Scientist: The target is an Ead/Ea22-like family protein from Sinorhizobium sojae, possibly just one domain of it, and the binder is a nanobody. The site is awkward. Two helices offer a few leucines to grip, but these sit among glutamates, aspartates and arginines, with a short loop at the chain's end. A binder has to cover the greasy patches without leaving the charges around them unanswered. These are the sequences, numbered straight along each chain.
Target: MVTLEEKDAEIERLTQAVALARSTAREELFPEMSSRIKAEREQARRAALLEALTEAEMIGNRYLDSEPDRGHGALDVAHALIAKLEADQC
Starting nanobody: QVQLVESGGGSAQPGGSLRLSCAVSGSISDDSRVGWFRQAPGKQRELVARITIINGRTNYADSVKGRFTISRDNGWNTVYLQSNSLKPEDSAVYYCNVLSFDSDGGGLKSYWGQGTQVTVSS

Modelled complex:
Amino acid sequence: MVTLEEKDAEIERLTQAVALARSTAREELFPEMSSRIKAEREQARRAALLEALTEAEMIGNRYLDSEPDRGHGALDVAHALIAKLEADQC
Amino acid sequence: QVQLVESGGGSAQPGGSLRLSCAVSGSISDDSRVGWFRQAPGKQRELVARITIINGRTNYADSVKGRFTISRDNGWNTVYLQSNSLKPEDSAVYYCNVLSFDSDGGGLKSYWGQGTQVTVSS
């Protein structure tokens, strides 16, 4: 069984992973190297975001039966982020 | 434009098996994730399984681990959910989902199928 402190730590880890993925996209190198490195960083940012969203989905599932407030929160956040990202693209 | 069509749902007895299919049309990026969700009446939607296109990495809900297997065909046109040892608790509408970035701007998109009903008799 996952403890409340382990749940909180995992939520914090996912929050930091999302923040890092966003900040990594803002760091740019000199132009002569930058297009390849920028593409590699963007690909890494996207993969990290998708992995974090998948982990948030998994966390939400685990809390649906035992800790509804925490499970609903994490799953709701993951789905709200997806919906917000879709709306920003439209 | 990505479209998803689920198939393979139906009725099963406890302990039985069904194989769900999700046909994916259109272009999706190689870092995309395809997954199966399910929702029973009056309950919240829950993740069942995810698979990453490029490396085949999988994730399973604890409730299905060891009983369900997500897989893909070689061309990534179809993603499967092999559902074994079915229980009445597995009864739900099963939805295919793709999380993918658009090729034109890096925006994240979430695509859903229409769902396929799985009913396991109690």

Colleague: Keep in mind that the structures and the changes in binding discussed here are all computed; none is a laboratory measurement. In the starting model, the binder's R50 and R57 pair with the target's E57 and E51, D62 pairs with R62, and F101 and L108 in CDR3 cover L50 and its surroundings.

Scientist: Start with CDR1. D31 makes only light contact with the target's Q43, R46, A47 and L50. Does D31N raise binding?

Colleague: It doesn't; predicted binding is lower, so the starting design remains the parent. The model finds no dependable placement for N31. Asparagine is close to aspartate in size but carries no charge, so a likely reason is the loss of a negative group near the target's R46.

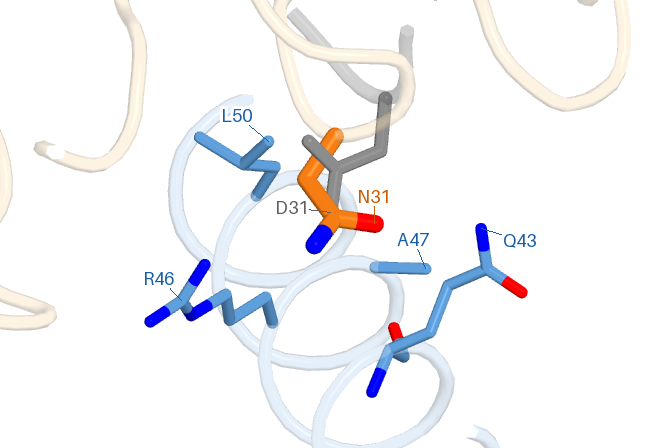
D31N in close-up, with the old side chain in gray, the new one in orange and the target's Q43, R46, A47 and L50 in blue. Each close-up shows one of several predicted models, with close polar atoms joined by dashes; some don't hold up in repeat predictions, and the text doesn't count them.

Scientist: Now a quadruple mutant of the same parent: D31N, S32G, R50N and S110D. S32 lightly meets L50, R50 rests against T54 and forms a salt bridge with E57, and the backbone of S110 hydrogen-bonds to E86. Would you expect this set to help the binder engage the target?

Colleague: No, predicted engagement is about the same, and the parent stays. N50 hydrogen-bonds to T54, while the binder's R33 takes up the salt bridge with E57. N31 now lies against R46, and D110 only grazes H79 and E86. Since D31N alone is predicted to hurt, something in the other three replacements probably compensates, but the set can't show which.

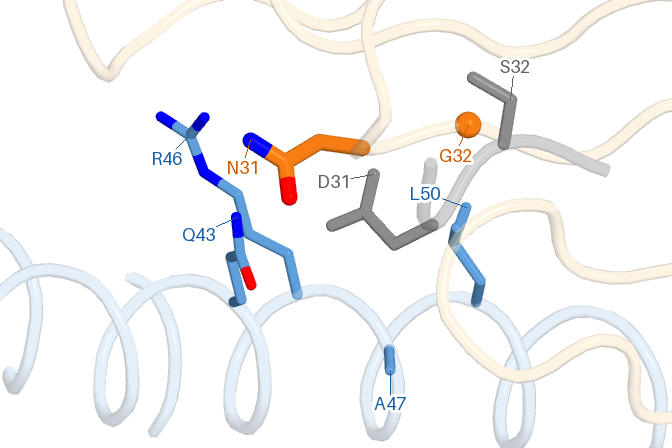
D31N and S32G in close-up, with the target's Q43, R46, A47 and L50.

Scientist: Take position 50 by itself, then. R50 in CDR2 has that contact with T54 and the salt bridge with E57. In what direction, if any, would R50S move binding?

Colleague: Upward, by prediction, and this mutant becomes the parent. S50 makes only slight contact with T54, but R33 now forms the salt bridge with E57, I54 rests on Q43, and N55 hydrogen-bonds to E51. My inference is that two arginines near one glutamate are more than the site needs, and the smaller serine leaves E57 to R33.

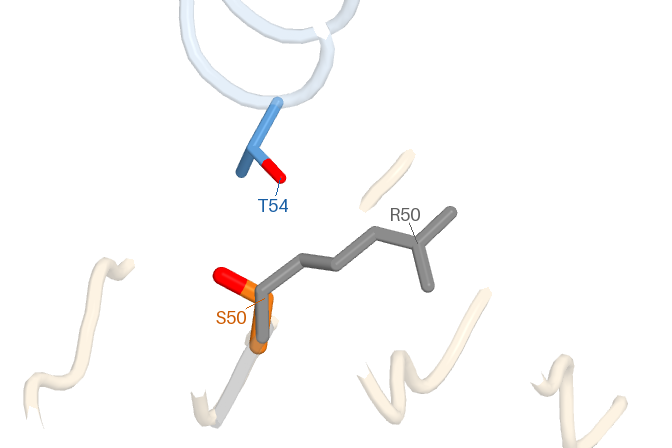
R50S in close-up, with the old binder laid onto the new pose and the target's T54 shown.

Scientist: In this parent, D31 forms a salt bridge with R46, and R33 lies on L50, hydrogen-bonds to T54 and pairs with E57. S32 and S50 make only light contact, with L50 and T54. Is binding diminished in the D31V, S32G, R33L, S50N variant?

Colleague: Yes, and the predicted drop is large, so the R50S design is kept. None of the four new residues has a trustworthy position in the model. The set removes the charged partners of both R46 and E57, which plausibly accounts for much of the loss, though the four effects can't be separated.

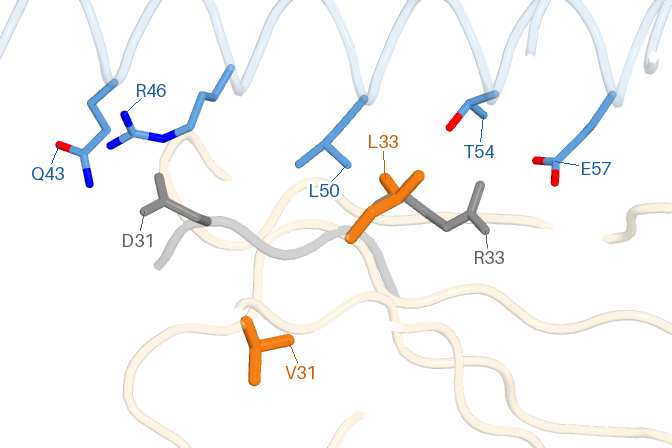
R33L and D31V in close-up, with the variant laid onto the earlier design's pose and the target's Q43, R46, L50, T54 and E57 shown.

Scientist: On to CDR3. L99 sits against two target leucines, L50 and L53. With L99R, does the binder attach better than before?

Colleague: Yes, it is predicted to attach better, and L99R joins the parent. R99 still lies along L53, reaches I82, and adds a salt bridge with E57. Elsewhere, D62 pairs with R62, E46 rests on N61, and F101 trades L49 for L85. Arginine probably suits this spot because its long chain can cover greasy neighbors while its charge answers a glutamate.

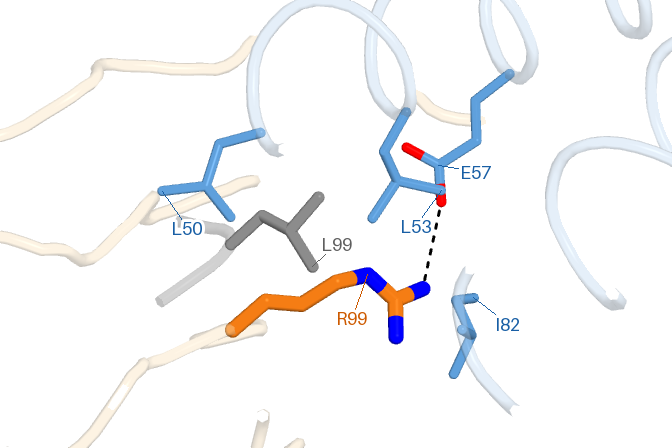
L99R in close-up, with the target's L50, L53, E57 and I82.

Scientist: Back to CDR1, where S32 has a slight contact with L50. Does S32D raise binding?

Colleague: It doesn't; the prediction is lower binding, and the parent is unchanged. D32 keeps no lasting contact with the target, and R33 loses its hold on L50. A charged side chain next to a leucine is likely a poor match, since L50 offers it nothing to pair with.

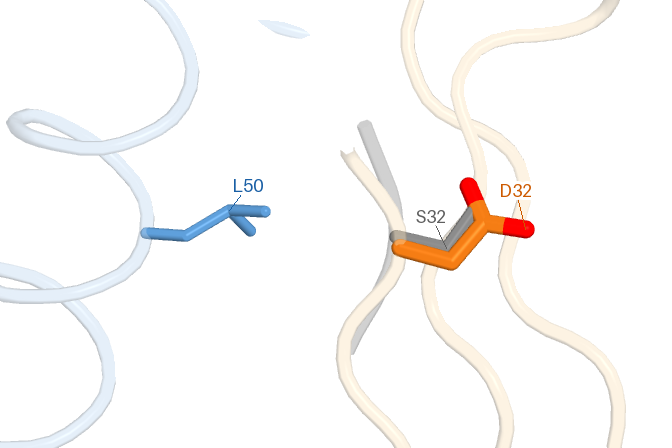
S32D in close-up, with the target's L50.

Scientist: N59 in CDR2 rests on T54. Would you expect N59F to help this binder engage the target?

Colleague: No, it is expected to hinder engagement, so N59 stays. Yet F59 covers more of the target, lying against E51, T54 and E55. L108 also gains L50, and the backbones of G107 and the target's D88 form a hydrogen bond. The contact list therefore doesn't explain the loss. One possibility is that a greasy ring is poorly placed beside two glutamates.

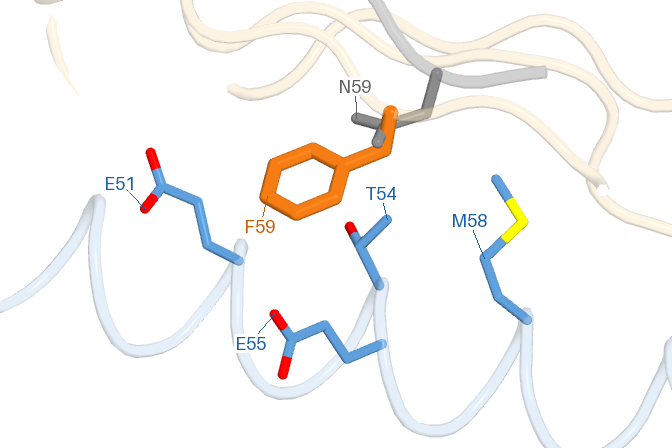
N59F in close-up, with the target's E51, T54, E55 and M58.

Scientist: A tyrosine adds a polar hydroxyl to that ring. With the same parent and the same N59 contact with T54, in what direction would N59Y move binding?

Colleague: Downward again, by prediction, and the parent holds. Y59 lies on E51 and T54. The backbone of G105 gains a hydrogen bond with that of C90, but K43 loses its salt bridge with D65. The hydroxyl doesn't rescue the replacement, which suggests that a large ring is itself unwelcome here.

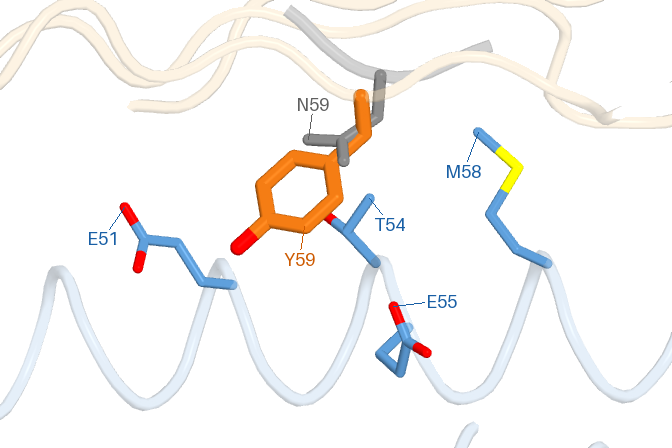
N59Y in close-up, with the target's E51, T54, E55 and M58.

Scientist: I54, also in CDR2, leans on the target's Q43. Is binding diminished in the I54G variant?

Colleague: No; it is predicted to be enhanced, and I54G is carried forward. G54 has no lasting contact, and D31 lets go of R46. In exchange, R99 reaches L50 instead of I82, and the backbone of G105 hydrogen-bonds to R46 and to the backbone of C90. Isoleucine against a polar glutamine is a weak pairing, so losing it may cost little while CDR3 settles in more firmly.

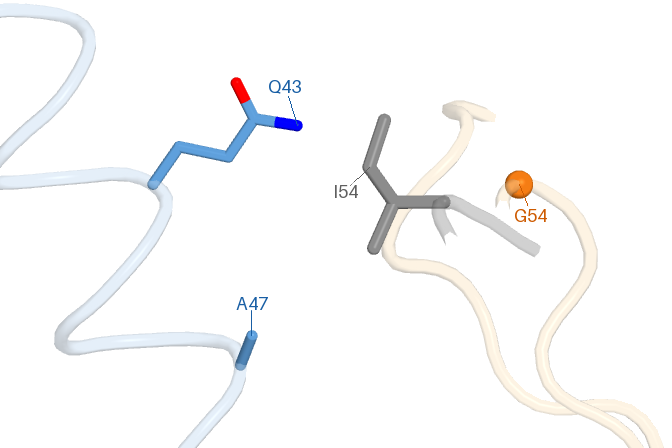
I54G in close-up, with the target's Q43 and A47.

Scientist: V34 has no steady contact with the target. After V34I, does the binder attach better than before?

Colleague: No, about as before in the prediction, and V34 stays in the parent. I34 doesn't reach the target either. The two side chains are both greasy and differ little in size, so a flat result is unsurprising.

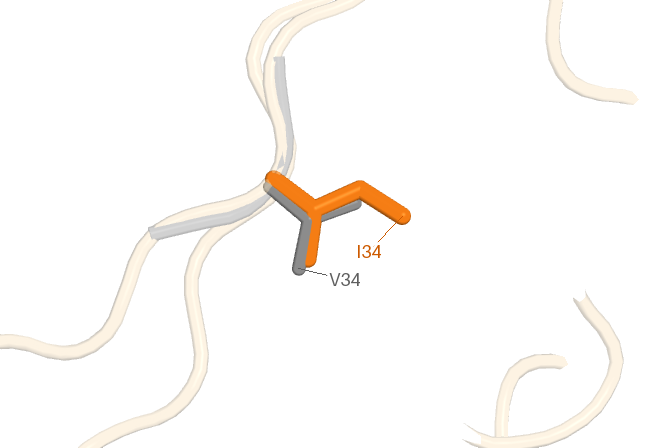
V34I in close-up, with no target residue near enough to be drawn.

Scientist: G105 now matters through its backbone, which hydrogen-bonds to R46 and to the backbone of C90. Does G105K raise binding?

Colleague: It doesn't; it is predicted to lower it, and the glycine is kept. K105 just brushes Q89 and C90, and both backbone hydrogen bonds go. F101 gains L50, but D31 loses Q43 and R33 loses L50. A likely reason is that a long, positively charged side chain is out of place so near the target's R46.

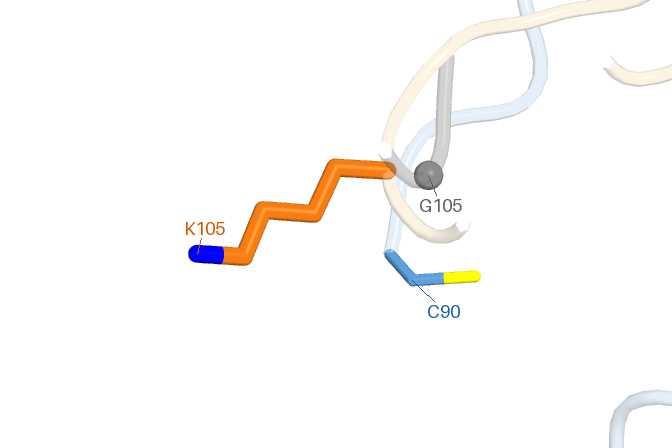
G105K in close-up, with the target's C90.

Scientist: Another group: D31G, R33W, V34I and T52S. In this parent D31 rests on Q43, while R33 lies on L50, hydrogen-bonds to T54 and pairs with E57. V34 and T52 touch nothing steadily. Would you expect the set to help engagement?

Colleague: Yes, it is predicted to help, and all four replacements enter the parent. W33 keeps a hydrogen bond to T54 but gives up the charge pairing with E57, which R99 still provides. G31 just meets L50, I34 and S52 stay clear of the target, and F101 and L108 both gain L50. The better cover of L50 may contribute. V34I alone is flat, so it is an unlikely source, but the other three can't be told apart.

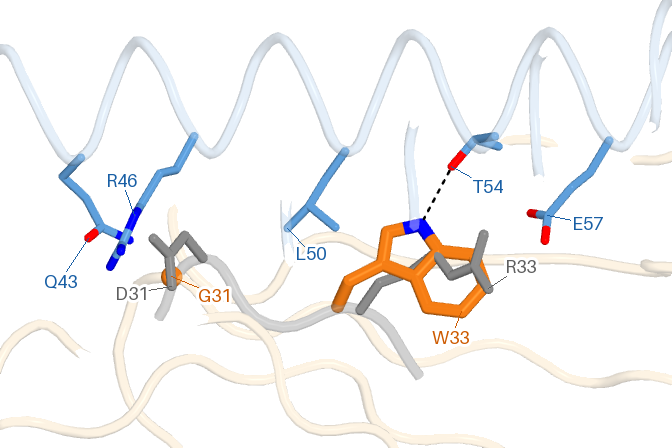
R33W and D31G in close-up, with the target's Q43, R46, L50, T54 and E57.

Scientist: With tryptophan at 33, position 50 is worth revisiting. S50 has only a light contact with T54. In what direction would S50R move binding?

Colleague: Sharply downward, by prediction, and S50 remains. R50 does lie on T54 and hydrogen-bond to it, but W33 loses its own hydrogen bond there, though it gains L50. The arginine probably crowds W33 at T54, and its charge is surplus with R99 already on E57.

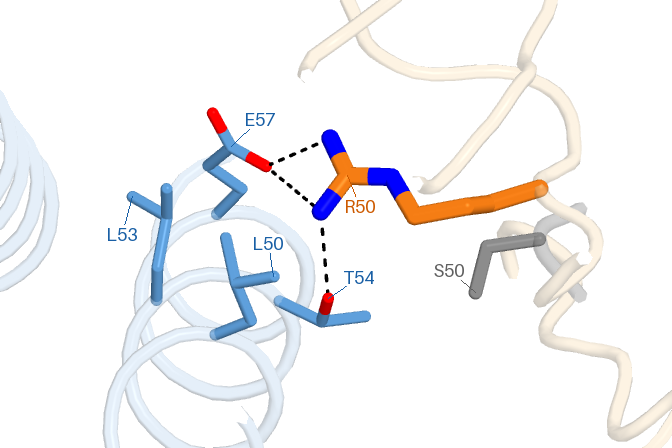
S50R in close-up, with the target's L50, L53, T54 and E57.

Scientist: R57 makes slight contact with E51. Is binding diminished in the R57N variant?

Colleague: Yes, it is predicted to be diminished, so R57 stays. N57 touches E51 just as lightly, and L108 loses L50. The plainest inference is charge: arginine can offset a nearby glutamate even without close contact, and neutral asparagine can't.

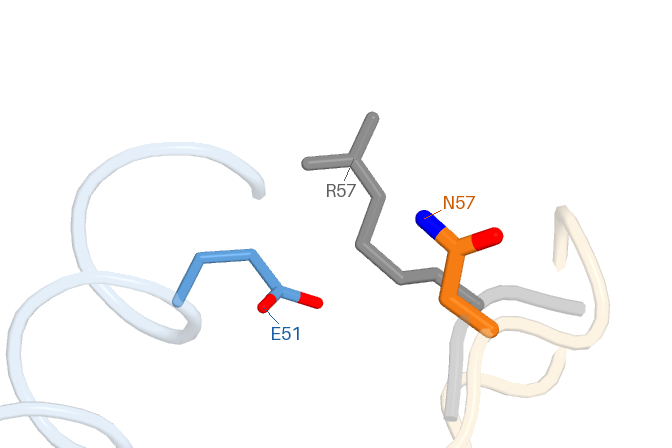
R57N in close-up, with the target's E51.

Scientist: The backbone of G106 hydrogen-bonds to R46. After G106N, does the binder attach better than before?

Colleague: No, it is predicted to attach far less well, and the parent keeps G106. The model can't place N106 with any certainty. Glycine has no side chain, so there may simply be no room for one where the loop meets the target.

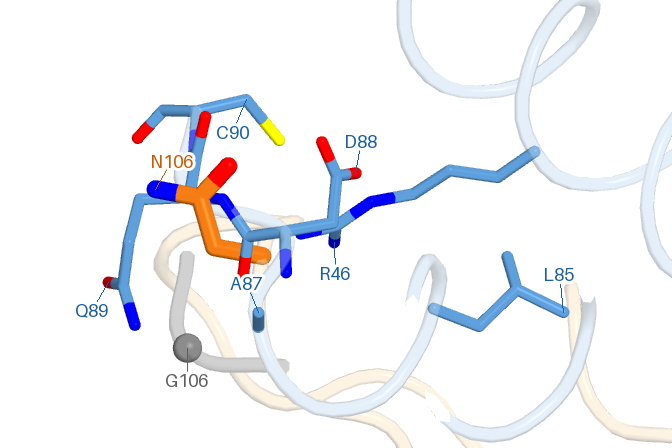
G106N in close-up, with the variant laid onto the earlier design's pose and the target's R46, L85, A87, D88, Q89 and C90 shown.

Scientist: L108 lies on L50, L85 and E86, and its backbone hydrogen-bonds to that of L85. Does L108F raise binding?

Colleague: It doesn't; it lowers it greatly, by prediction, and L108 is retained. F108 still covers L85 and E86 but loses L50 and the backbone bond to L85. G105 and G107 also lose their backbone bonds to C90 and D88, while F37 gains E57. The larger ring probably pushes the loop out of its seat.

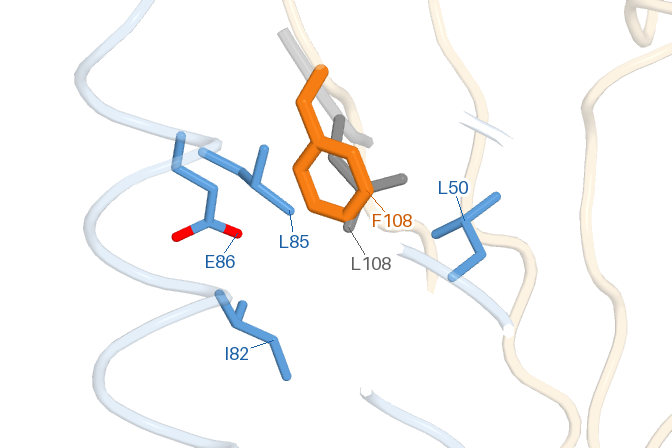
L108F in close-up, with the target's L50, I82, L85 and E86.

Scientist: So which design comes out on top, and what does it change?

Colleague: It is the parent that already holds R50S, L99R, I54G, D31G, R33W, V34I and T52S. Its predicted binding is far better than the starting design's, though the modelled interface is only moderately confident, and whether it truly binds is unknown.
Best design: QVQLVESGGGSAQPGGSLRLSCAVSGSISDGSWIGWFRQAPGKQRELVASISIGNGRTNYADSVKGRFTISRDNGWNTVYLQSNSLKPEDSAVYYCNVRSFDSDGGGLKSYWGQGTQVTVSS

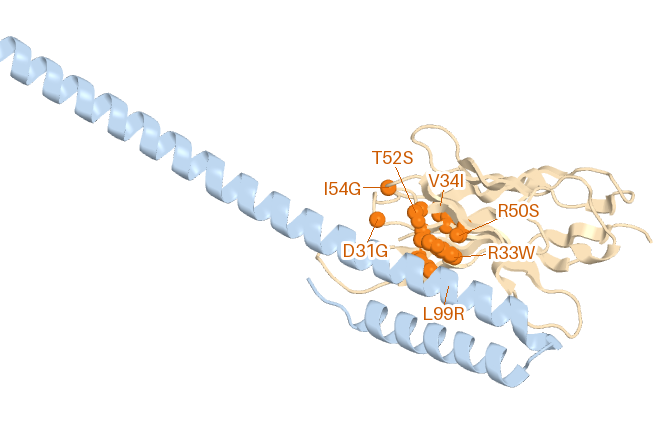
The whole final complex, with the target in pale blue, the binder in pale orange and the side chains that differ from the start as orange spheres.

Scientist: What, then, does this target want from a binder?

Colleague: The predictions favor a CDR3 that does most of the gripping. L108 should stay leucine, a greasy side chain that fits between L50 and L85 where phenylalanine doesn't. F101 covers R46, L50 and L85, though no replacement tests it. G105 and G106 are best left as glycines, since their backbones meet the target and the side chains tried there hurt. At 99, an arginine that lies along L53 and pairs with E57 beats leucine.

Scientist: And the other two loops?

Colleague: They favor restraint. Position 50 wants a small serine; arginine is the worse choice there both early and late. Position 54 does better as glycine than as isoleucine, and 59 prefers asparagine to a large aromatic ring. R57 is worth keeping for its charge near E51, and 32 should not become an acid. W33 looks promising for its bond to T54, but it arrives with other replacements, so its own share is unproven. Position 31 depends on context: losing the aspartate hurts in the starting design, yet glycine is tolerated within a winning group once the contact with R46 has gone. Above all, avoid bulk where the backbone makes the contact, and avoid adding charge that has no partner.